Nanobody substitutions against the growth inhibitor PemK

This site on PemK, a growth inhibitor from Alphaproteobacteria, posed a problem of mixed chemistry. A helix and a strand presented hydrophobic side chains, with arginines and acidic residues among and around them, so a binder had to cover nonpolar surface while accommodating charges of both signs. No binding was measured for this account, and every structure and outcome is a computed prediction.

Target sequence: MPLPAPRPGLVIGYEFLYREDAAAGRENAARPHPCAIVLVVGDHPGERVSVVAISHSPPAASAAHDYMRLTAADARQMGLDSGDHWVNLRDINSFDWPGYDLKPIAPGRSYVFGRMGRTAFERLVAALRARRGLKVLDRR

Starting nanobody (VHH) sequence: EVQLVESGGGVVQPGGSLRLSCVASRITVSTLGMAWYRQTPGNQRDWLATIEFLGSTYYADSVKGRFTVSRDNAKNTVYLQMNSLRPEDTALYYCRDLYFDYWGQGTLVTVSS

Predicted structure:
């Protein structure tokens, strides 16, 4: 499978590690998630990339401020299924591209779901900029 | 549509300083992240510096300690302050919008005695 060039807004299959997993001593995620690239620094090869995870799981009401809901139109544009989608605003995984945890979205398939539209990406960036308590986890 | 316009290039002696400017239209430099590159004839563009949406800055080893990227959100402008310039810094300098991959036309910097 050819590796994609990393770009802000690209949505990839990635074995994302949450802060709770890291605190429990876990080095690997249980499974890949759709993850949006929010930052790419440097030149090929070995760009430094930062991603946030997207999941179907709605947050508890007490944690709603830690997530950004995607609209159905946003999800379709980025190649996600028809379910509900939430972007985790608490945790960032940062790694040197392509990283150890980049995975095809299905066996024999691309690494890429699609790309966030400008409006969705700008909303995500604004939400991340407004965060207090954002955690960056350095991955291999 | 997005336009990026670089300025501030010129001829300077070794050891000198220049400040480059990149004025953006139709995007907000604080939102999408911005980067500086340079190119010599016959070579690919080389990444130099990035300022990202949280305000953090990153530098290529070849310019770290000599170049500083910054932004002025009110003017929608990104700067590259270049100090201790060397002949090998002679190049066409570009700014780049990291989301849409728009490039400016470039501004020429020549470092010679």
């Amino acid at each position: 499978m050819p590796l994609p060039a990393p770009r802000p807004g690209l949505v990839i299959g990635y074995e994302f590690l949450y802060r709770e997993d890291a605190a429990a001593g876990r080095e690997n995620a249980a499974r890949p998630h759709p993850c949006a690239i929010v930052l790419v620094v440097g030149d090929h090869p070995g760009e430094r990339v930062s991603v946030v995870a997207i999941s179907h799981s709605p947050p508890a009401a007490s944690a709603a401020h830690d997530y950004m809901r995607l609209t159905a139109a946003d999800a379709r544009q980025m190649g996600l299924d028809s379910g509900d989608h939430w972007v985790n605003l608490r945790d960032i995984n940062s790694f040197d591209w392509p990283g150890y945890d980049l995975k095809p979205i299905a066996p024999g398939r691309s690494y890429v779901f699609g790309r966030m539209g400008r409006t969705a990406f700008e909303r995500l960036v604004a939400a991340l900029r407004a965060r207090r308590g954002l955690k960056v986890l350095d991955r291999r | 549509e997005v336009q990026l316009v670089e300025s501030g290039g010129g001829v300077v002696q070794p050891g000198g300083s220049l400040r480059l400017s990149c004025v953006a239209s139709r995007i907000t430099v604080s939102t999408l992240g911005m980067a500086w590159y340079r190119q010599t004839p016959g070579n690919q563009r080389d990444w130099l510096a990035t300022i990202e949406f949280l305000g953090s800055t990153y530098y290529a080893d070849s310019v770290k300690g000599r170049f500083t990227v910054s932004r002025d959100n009110a003017k929608n402008t990104v700067y590259l302050q270049m100090n201790s310039l060397r002949p090998e810094d002679t190049a066409l300098y570009y700014c780049r919008d990291l989301y849409f991959d728009y490039w400016g036309q470039g501004t020429l910097v020549t470092v010679s005695s």

Residues are numbered sequentially along each chain, not by an antibody scheme. In the starting model, the binder's CDR1 and CDR2 lay against the target helix running through R118 to R129. CDR2 and the framework residue W47 covered the target's V38 to D43 stretch, while CDR3 reached both the helix and the loop carrying R7 and P8. Substitutions always refer to the binder.

Variant 1. I27E/T31S/E52D made the modelled interaction much stronger. In CDR1, I27 had only grazed target R118, and E27 found no steady partner. S31 brushed target V125 and R129, whereas T31 had packed against E122 and V125, both of which binder L32 now picked up. In CDR2, D52 kept its predecessor's contact with target L39. The contacts did not explain so large a gain, and no single substitution could be credited. All three were carried forward.

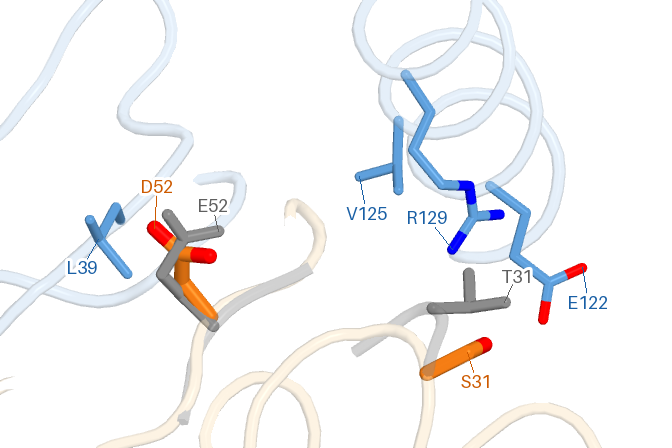
T31S and E52D near target L39, E122, V125 and R129, with old side chains in gray, new ones in orange and target residues in blue. Dashes in these pictures mark polar contacts in a single prediction; the discussion ignores those that don't recur across predictions.

Variant 2. With R26Y in CDR1, the modelled interaction got weaker. R26 had sat close to the like charge of target R118, which the tyrosine only skimmed. Removing a repulsion might have been expected to help, but binder R71 came near target R129 and binder L32 lost target E122, changes that may have outweighed the relief. R26 stayed.

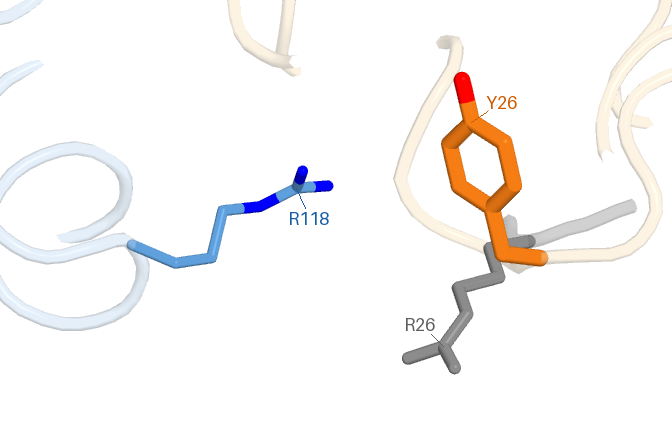
R26Y beside target R118.

Variant 3. Y99L in CDR3 left the modelled interaction about as strong as in the best design so far. Y99 had packed against target P8, R115, R118 and F121 and made hydrogen bonds involving the backbone around R115 to R118. The pose shifted, and leucine settled on target F121 and V125, where new hydrophobic contact may have offset the losses. Y99 was kept.

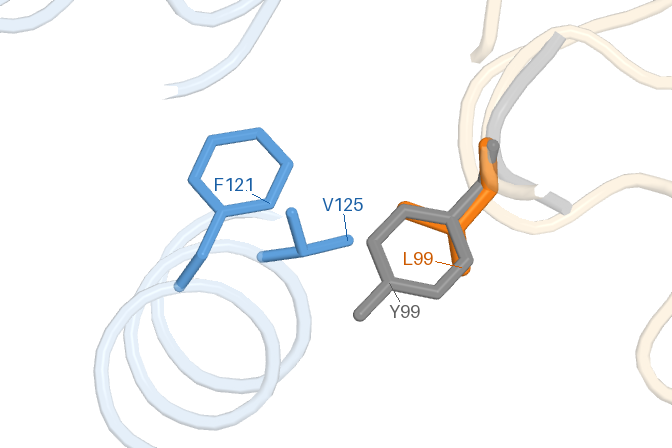
Y99L with target F121 and V125, the old binder laid onto the new pose.

Variant 4. L54E in CDR2 made the modelled interaction much weaker. L54 had rested against target R129, and with glutamate the binder could not be placed reliably. Although an acid beside an arginine looks attractive, the leucine was probably using the nonpolar part of that long side chain. It was retained.

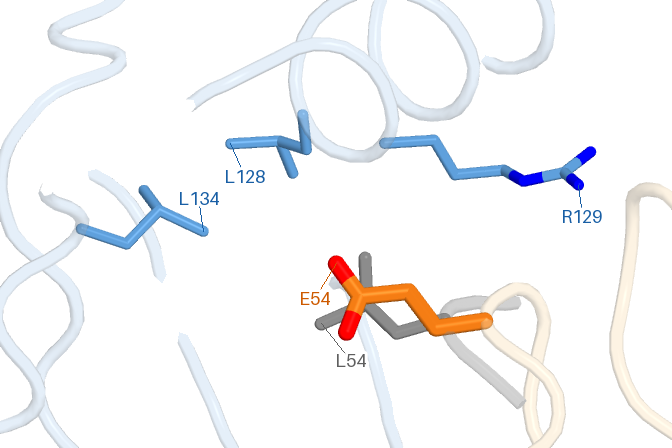
L54E with target L128, R129 and L134.

Variant 5. F53Y/L98Y/Y99K produced a much weaker modelled interaction and was dropped. F53 in CDR2 had covered target V38, V125 and L128, L98 in CDR3 had lightly touched P8 and V40, and Y99 had lain among P8, R115, R118 and F121. No dependable pose emerged. A hydroxyl on a hydrophobic patch, added bulk or a lysine near arginines could each have contributed.

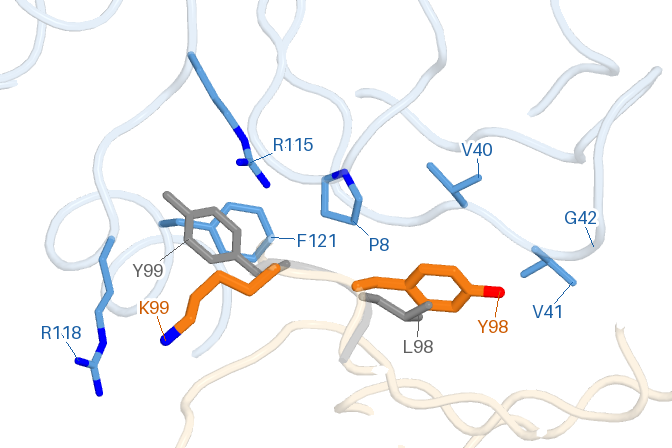
Y99K and L98Y near target P8, V40, V41, R115, R118 and F121, the variant laid onto the earlier design's pose.

Variant 6. Under F53L, the modelled interaction became much weaker. Leucine still reached target V38, V125 and L128 and added a backbone hydrogen bond to R129, so the contacts alone did not account for the drop. The broad phenyl ring may have filled this patch better. Binder R71 and R96 also approached target R129 and R7, respectively, possibly adding repulsion. F53 stayed.

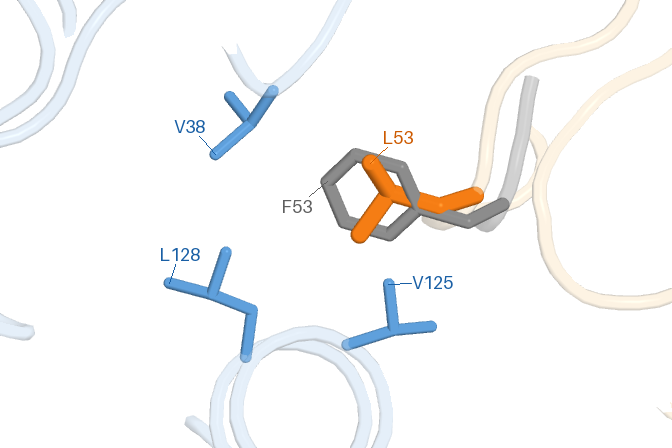
F53L against target V38, V125 and L128.

Variant 7. Y99W left the strength of the modelled interaction essentially unchanged. Tryptophan kept the tyrosine's packing partners and extended to target G9 and G117, but lost the hydrogen bonds to the backbone of M116 and R118. The position apparently had room for a larger ring without rewarding it, and tyrosine was kept.

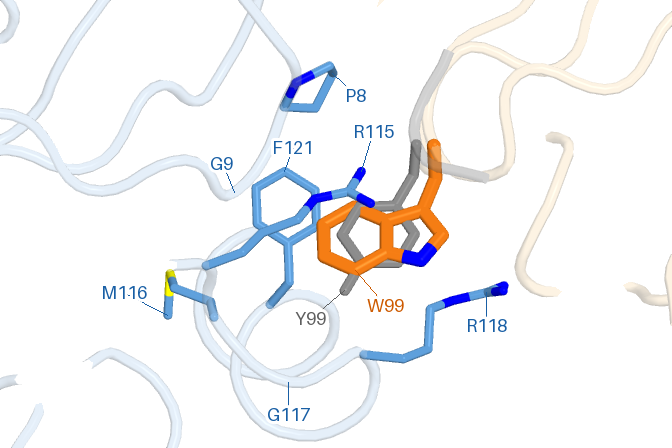
Y99W among target P8, G9, R115, R118 and F121.

Variant 8. S31E/L32E/L54T greatly weakened the modelled interaction. S31 had been peripheral, but L32 in CDR1 had packed against target F121, E122 and V125, and L54 against R129. The variant had no reliable pose and was discarded. A carboxylate facing hydrophobic residues and another acid was one plausible cause, and the loss of L54 was another.

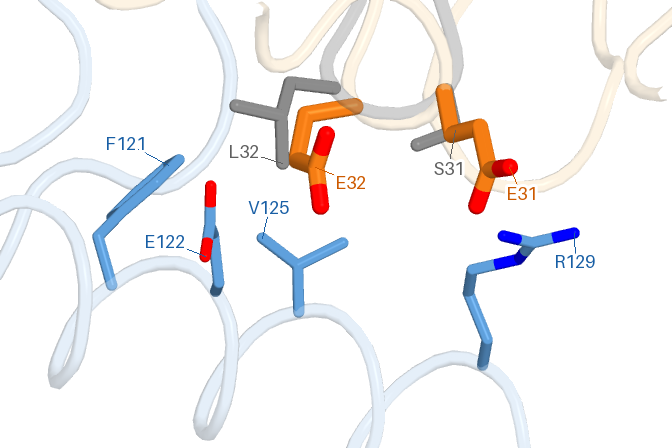
L32E and S31E with target F121, E122, V125 and R129.

Variant 9. With L32V/D52N/F53Y, the modelled interaction was much weaker. The substitutions shortened the side chain on target F121 and V125, removed the charge beside L39, and added a hydroxyl to the ring on V38, V125 and L128. The resulting pose was too uncertain to separate their effects, and none was adopted.

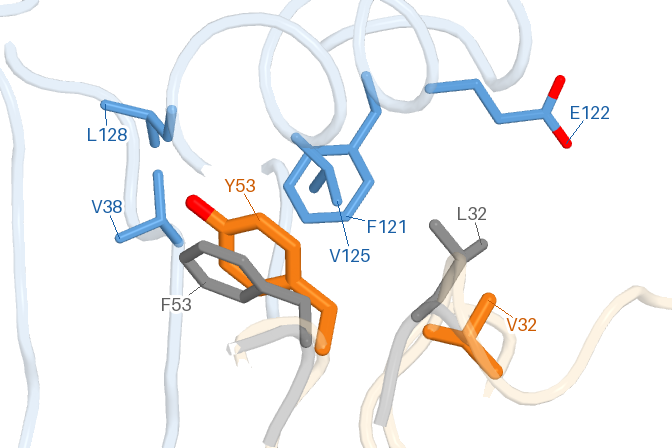
F53Y and L32V near target V38, F121, E122, V125 and L128, the variant laid onto the earlier design's pose.

Variant 10. L32R/F53T/L54F made the modelled interaction far weaker. All three original side chains had packed along the target helix between F121 and R129, and no trustworthy pose remained without them. Arginine brought charge to a largely hydrophobic surface, threonine offered less cover, and phenylalanine changed the shape presented to R129. Any of these might have mattered, and the originals were kept.

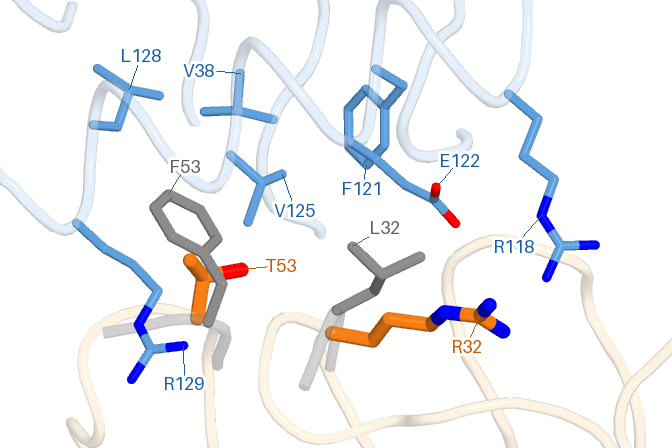
F53T and L32R with target V38, R118, F121, E122, V125, L128 and R129.

Variant 11. L54S gave a much weaker modelled interaction. Serine made no lasting contact with the target, whereas leucine had leaned on R129. Together with variant 4, this suggested that the position needed nonpolar bulk, which neither an acid nor a small polar group supplied. L54 remained.

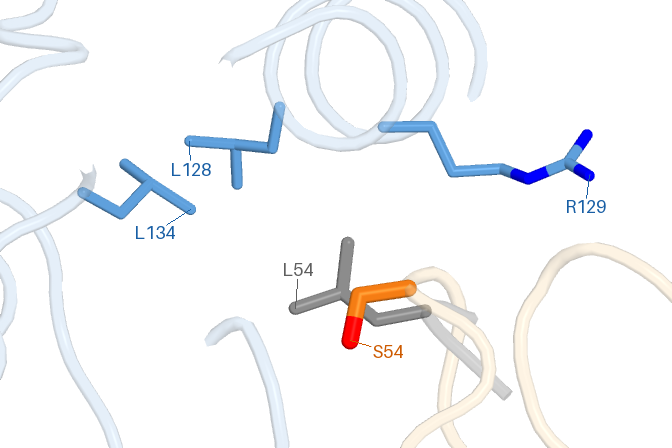
L54S with target L128, R129 and L134.

Variant 12. D101Y in CDR3 made the modelled interaction stronger. The aspartate had formed a salt bridge with target R7 in the starting design, but hardly reached it in the best design so far. Tyrosine packed against both R7 and P8. An aromatic face can lie along an arginine or a proline ring, which probably suited this loop better than a loosely paired charge. Y101 was carried forward.

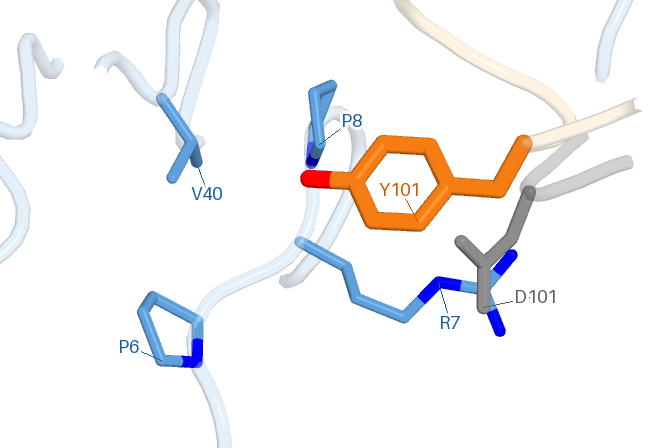
D101Y with target P6, R7, P8 and V40.

Variant 13. After Y99F, the modelled interaction was about as strong as before. Phenylalanine kept the packing on target P8, R118 and F121 and the backbone hydrogen bond to R115, while giving up packing on R115 and the bond to the M116 backbone. The hydroxyl therefore seemed dispensable in this pose. Y99 was left in place.

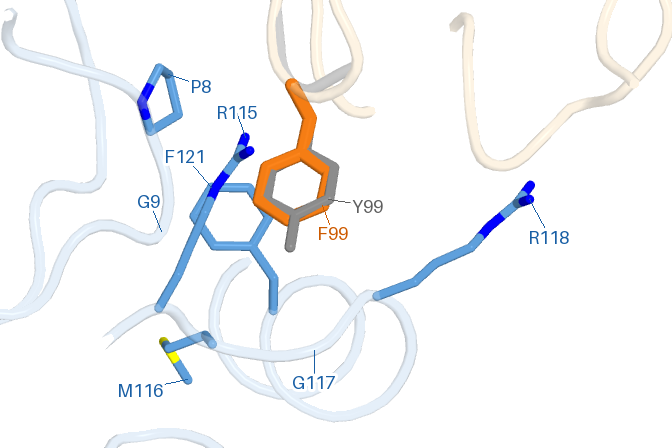
Y99F among target P8, R115, M116, R118 and F121.

Variant 14. F100L in CDR3 strengthened the modelled interaction. F100 had packed on target R118 and made a backbone hydrogen bond to R7, whereas leucine merely brushed R118. Elsewhere, binder E27 gained a salt bridge and S31 a backbone hydrogen bond, both to target R129, and binder L32 reached P8. Binder F53 left target V38 and V125, and W47 left V41. The benefit may have come indirectly, from the smaller side chain letting the interface resettle. L100 was carried forward.

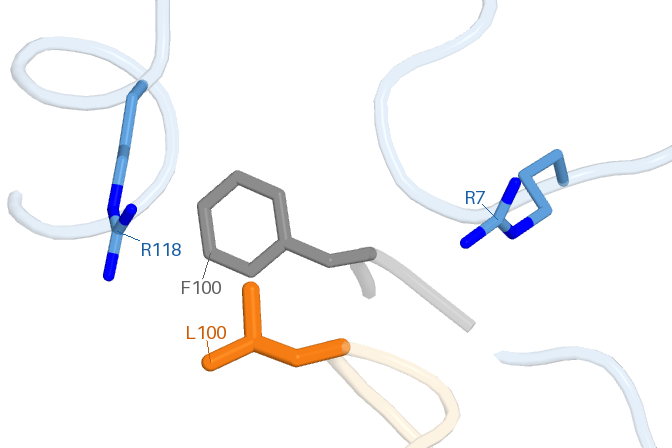
F100L with target R7 and R118.

Variant 15. L98A made no appreciable difference to the strength of the modelled interaction. Leucine had only skimmed target P8, L39 and V40, and alanine was similarly loose against P8 and F121. The contacts gained in variant 14 disappeared and the earlier packing of binder F53 and W47 returned, suggesting that the two arrangements were comparable here. L98 was kept.

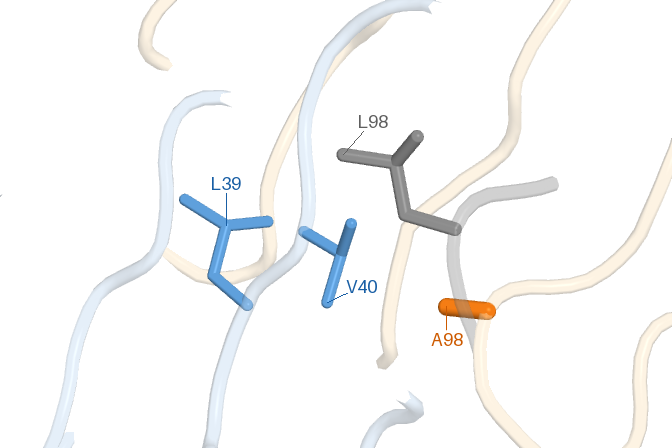
L98A near target L39 and V40.

Variant 16. The modelled interaction got weaker with E27I/Y99F/L100Y. I27 gave up the salt bridge to target R129. In the best design so far, Y99 packed against target F121 and E122 and hydrogen-bonded to E122, whereas F99 lay back among P8, R115, R118 and F121. Y100 packed on and hydrogen-bonded to R118, but binder Y37 lost its bond to target D43. The lost polar contacts may have mattered, although no substitution could be singled out. None was adopted.

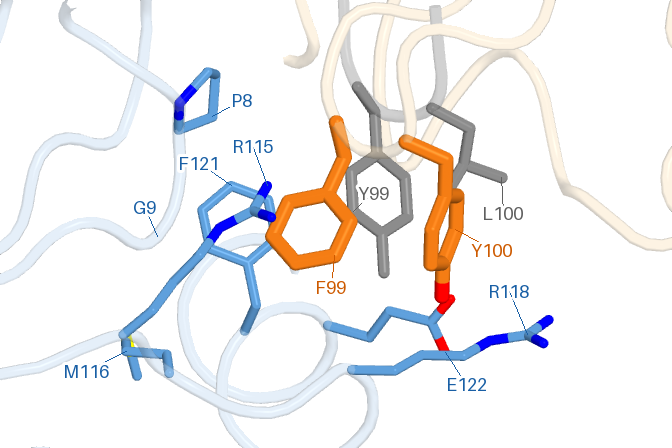
Y99F and L100Y with target P8, R115, R118, F121 and E122.

Variant 17. With L98M, the modelled interaction held roughly steady. Methionine packed against target V41 in place of leucine's glancing contacts with P8, L39 and V40. As with alanine, the outcome suggested that little depended on this side chain, and L98 stayed.

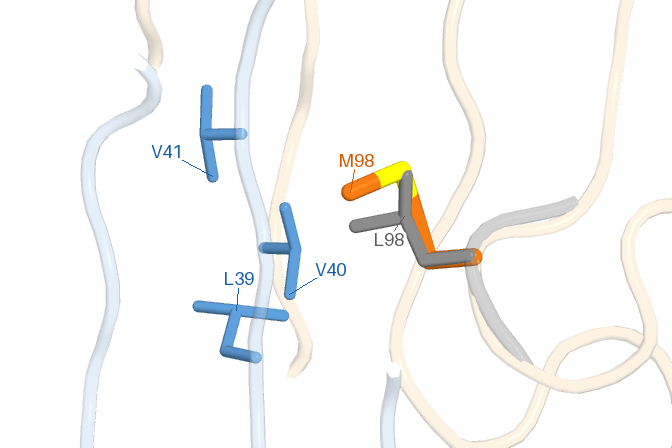
L98M with target L39, V40 and V41.

Variant 18. L32P left the modelled interaction much weaker. Leucine had spanned target P8, L39, F121 and V125, while proline touched only F121. The salt bridge from binder E27 and the hydrogen bond from Y37 also disappeared. Proline probably lacked the reach, and its constrained backbone may have distorted CDR1. L32 was retained.

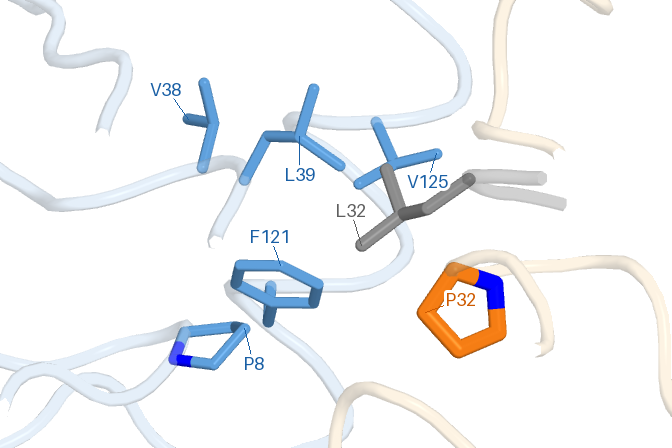
L32P with target P8, V38, L39, F121 and V125.

The best design overall was variant 14, carrying I27E/T31S/E52D/F100L/D101Y. Its modelled interaction was much stronger than that of the starting design, and its interface was predicted with confidence.

Final sequence: EVQLVESGGGVVQPGGSLRLSCVASRETVSSLGMAWYRQTPGNQRDWLATIDFLGSTYYADSVKGRFTVSRDNAKNTVYLQMNSLRPEDTALYYCRDLYLYYWGQGTLVTVSS

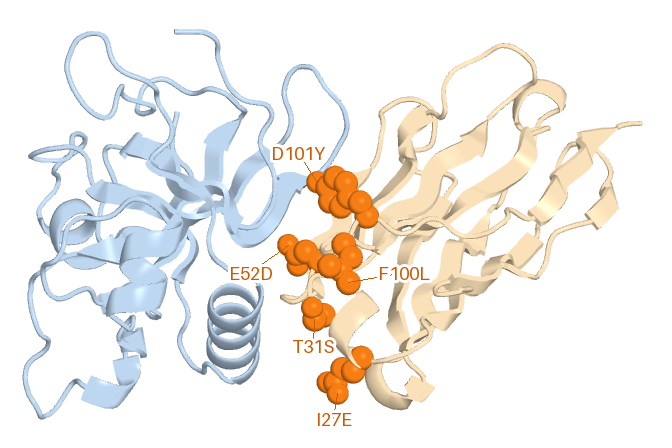
The whole final complex, with the target in pale blue, the binder in pale orange and side chains that differ from the start as orange spheres.

For this target, the predictions favored a hydrophobic center built from binder positions 32, 53 and 54. They preferred leucine at 32 to span target P8, L39, F121 and V125, phenylalanine at 53 against L39, L128 and R129, and leucine at 54 near R129 and L134. Binder W47, T50 and Y58 covered target V41 to D43 in the final model, with Y37 hydrogen-bonded to D43, but these positions were never varied.

Around that center, the predictions favored tyrosine over aspartate at 101 against target R7 and P8, leucine over phenylalanine at 100, and arginine over tyrosine at 26. E27, S31 and D52 were supported only as a set. Position 98 tolerated alanine or methionine, and 99 tolerated leucine, phenylalanine or tryptophan, although those three were tried singly only before F100L.

The predictions argued most clearly against proline at 32, leucine at 53, and glutamate or serine at 54. Every combination that altered one of these three positions also gave a much weaker modelled interaction. A nearby target arginine was not, by itself, a good reason to trade nonpolar packing for an acid.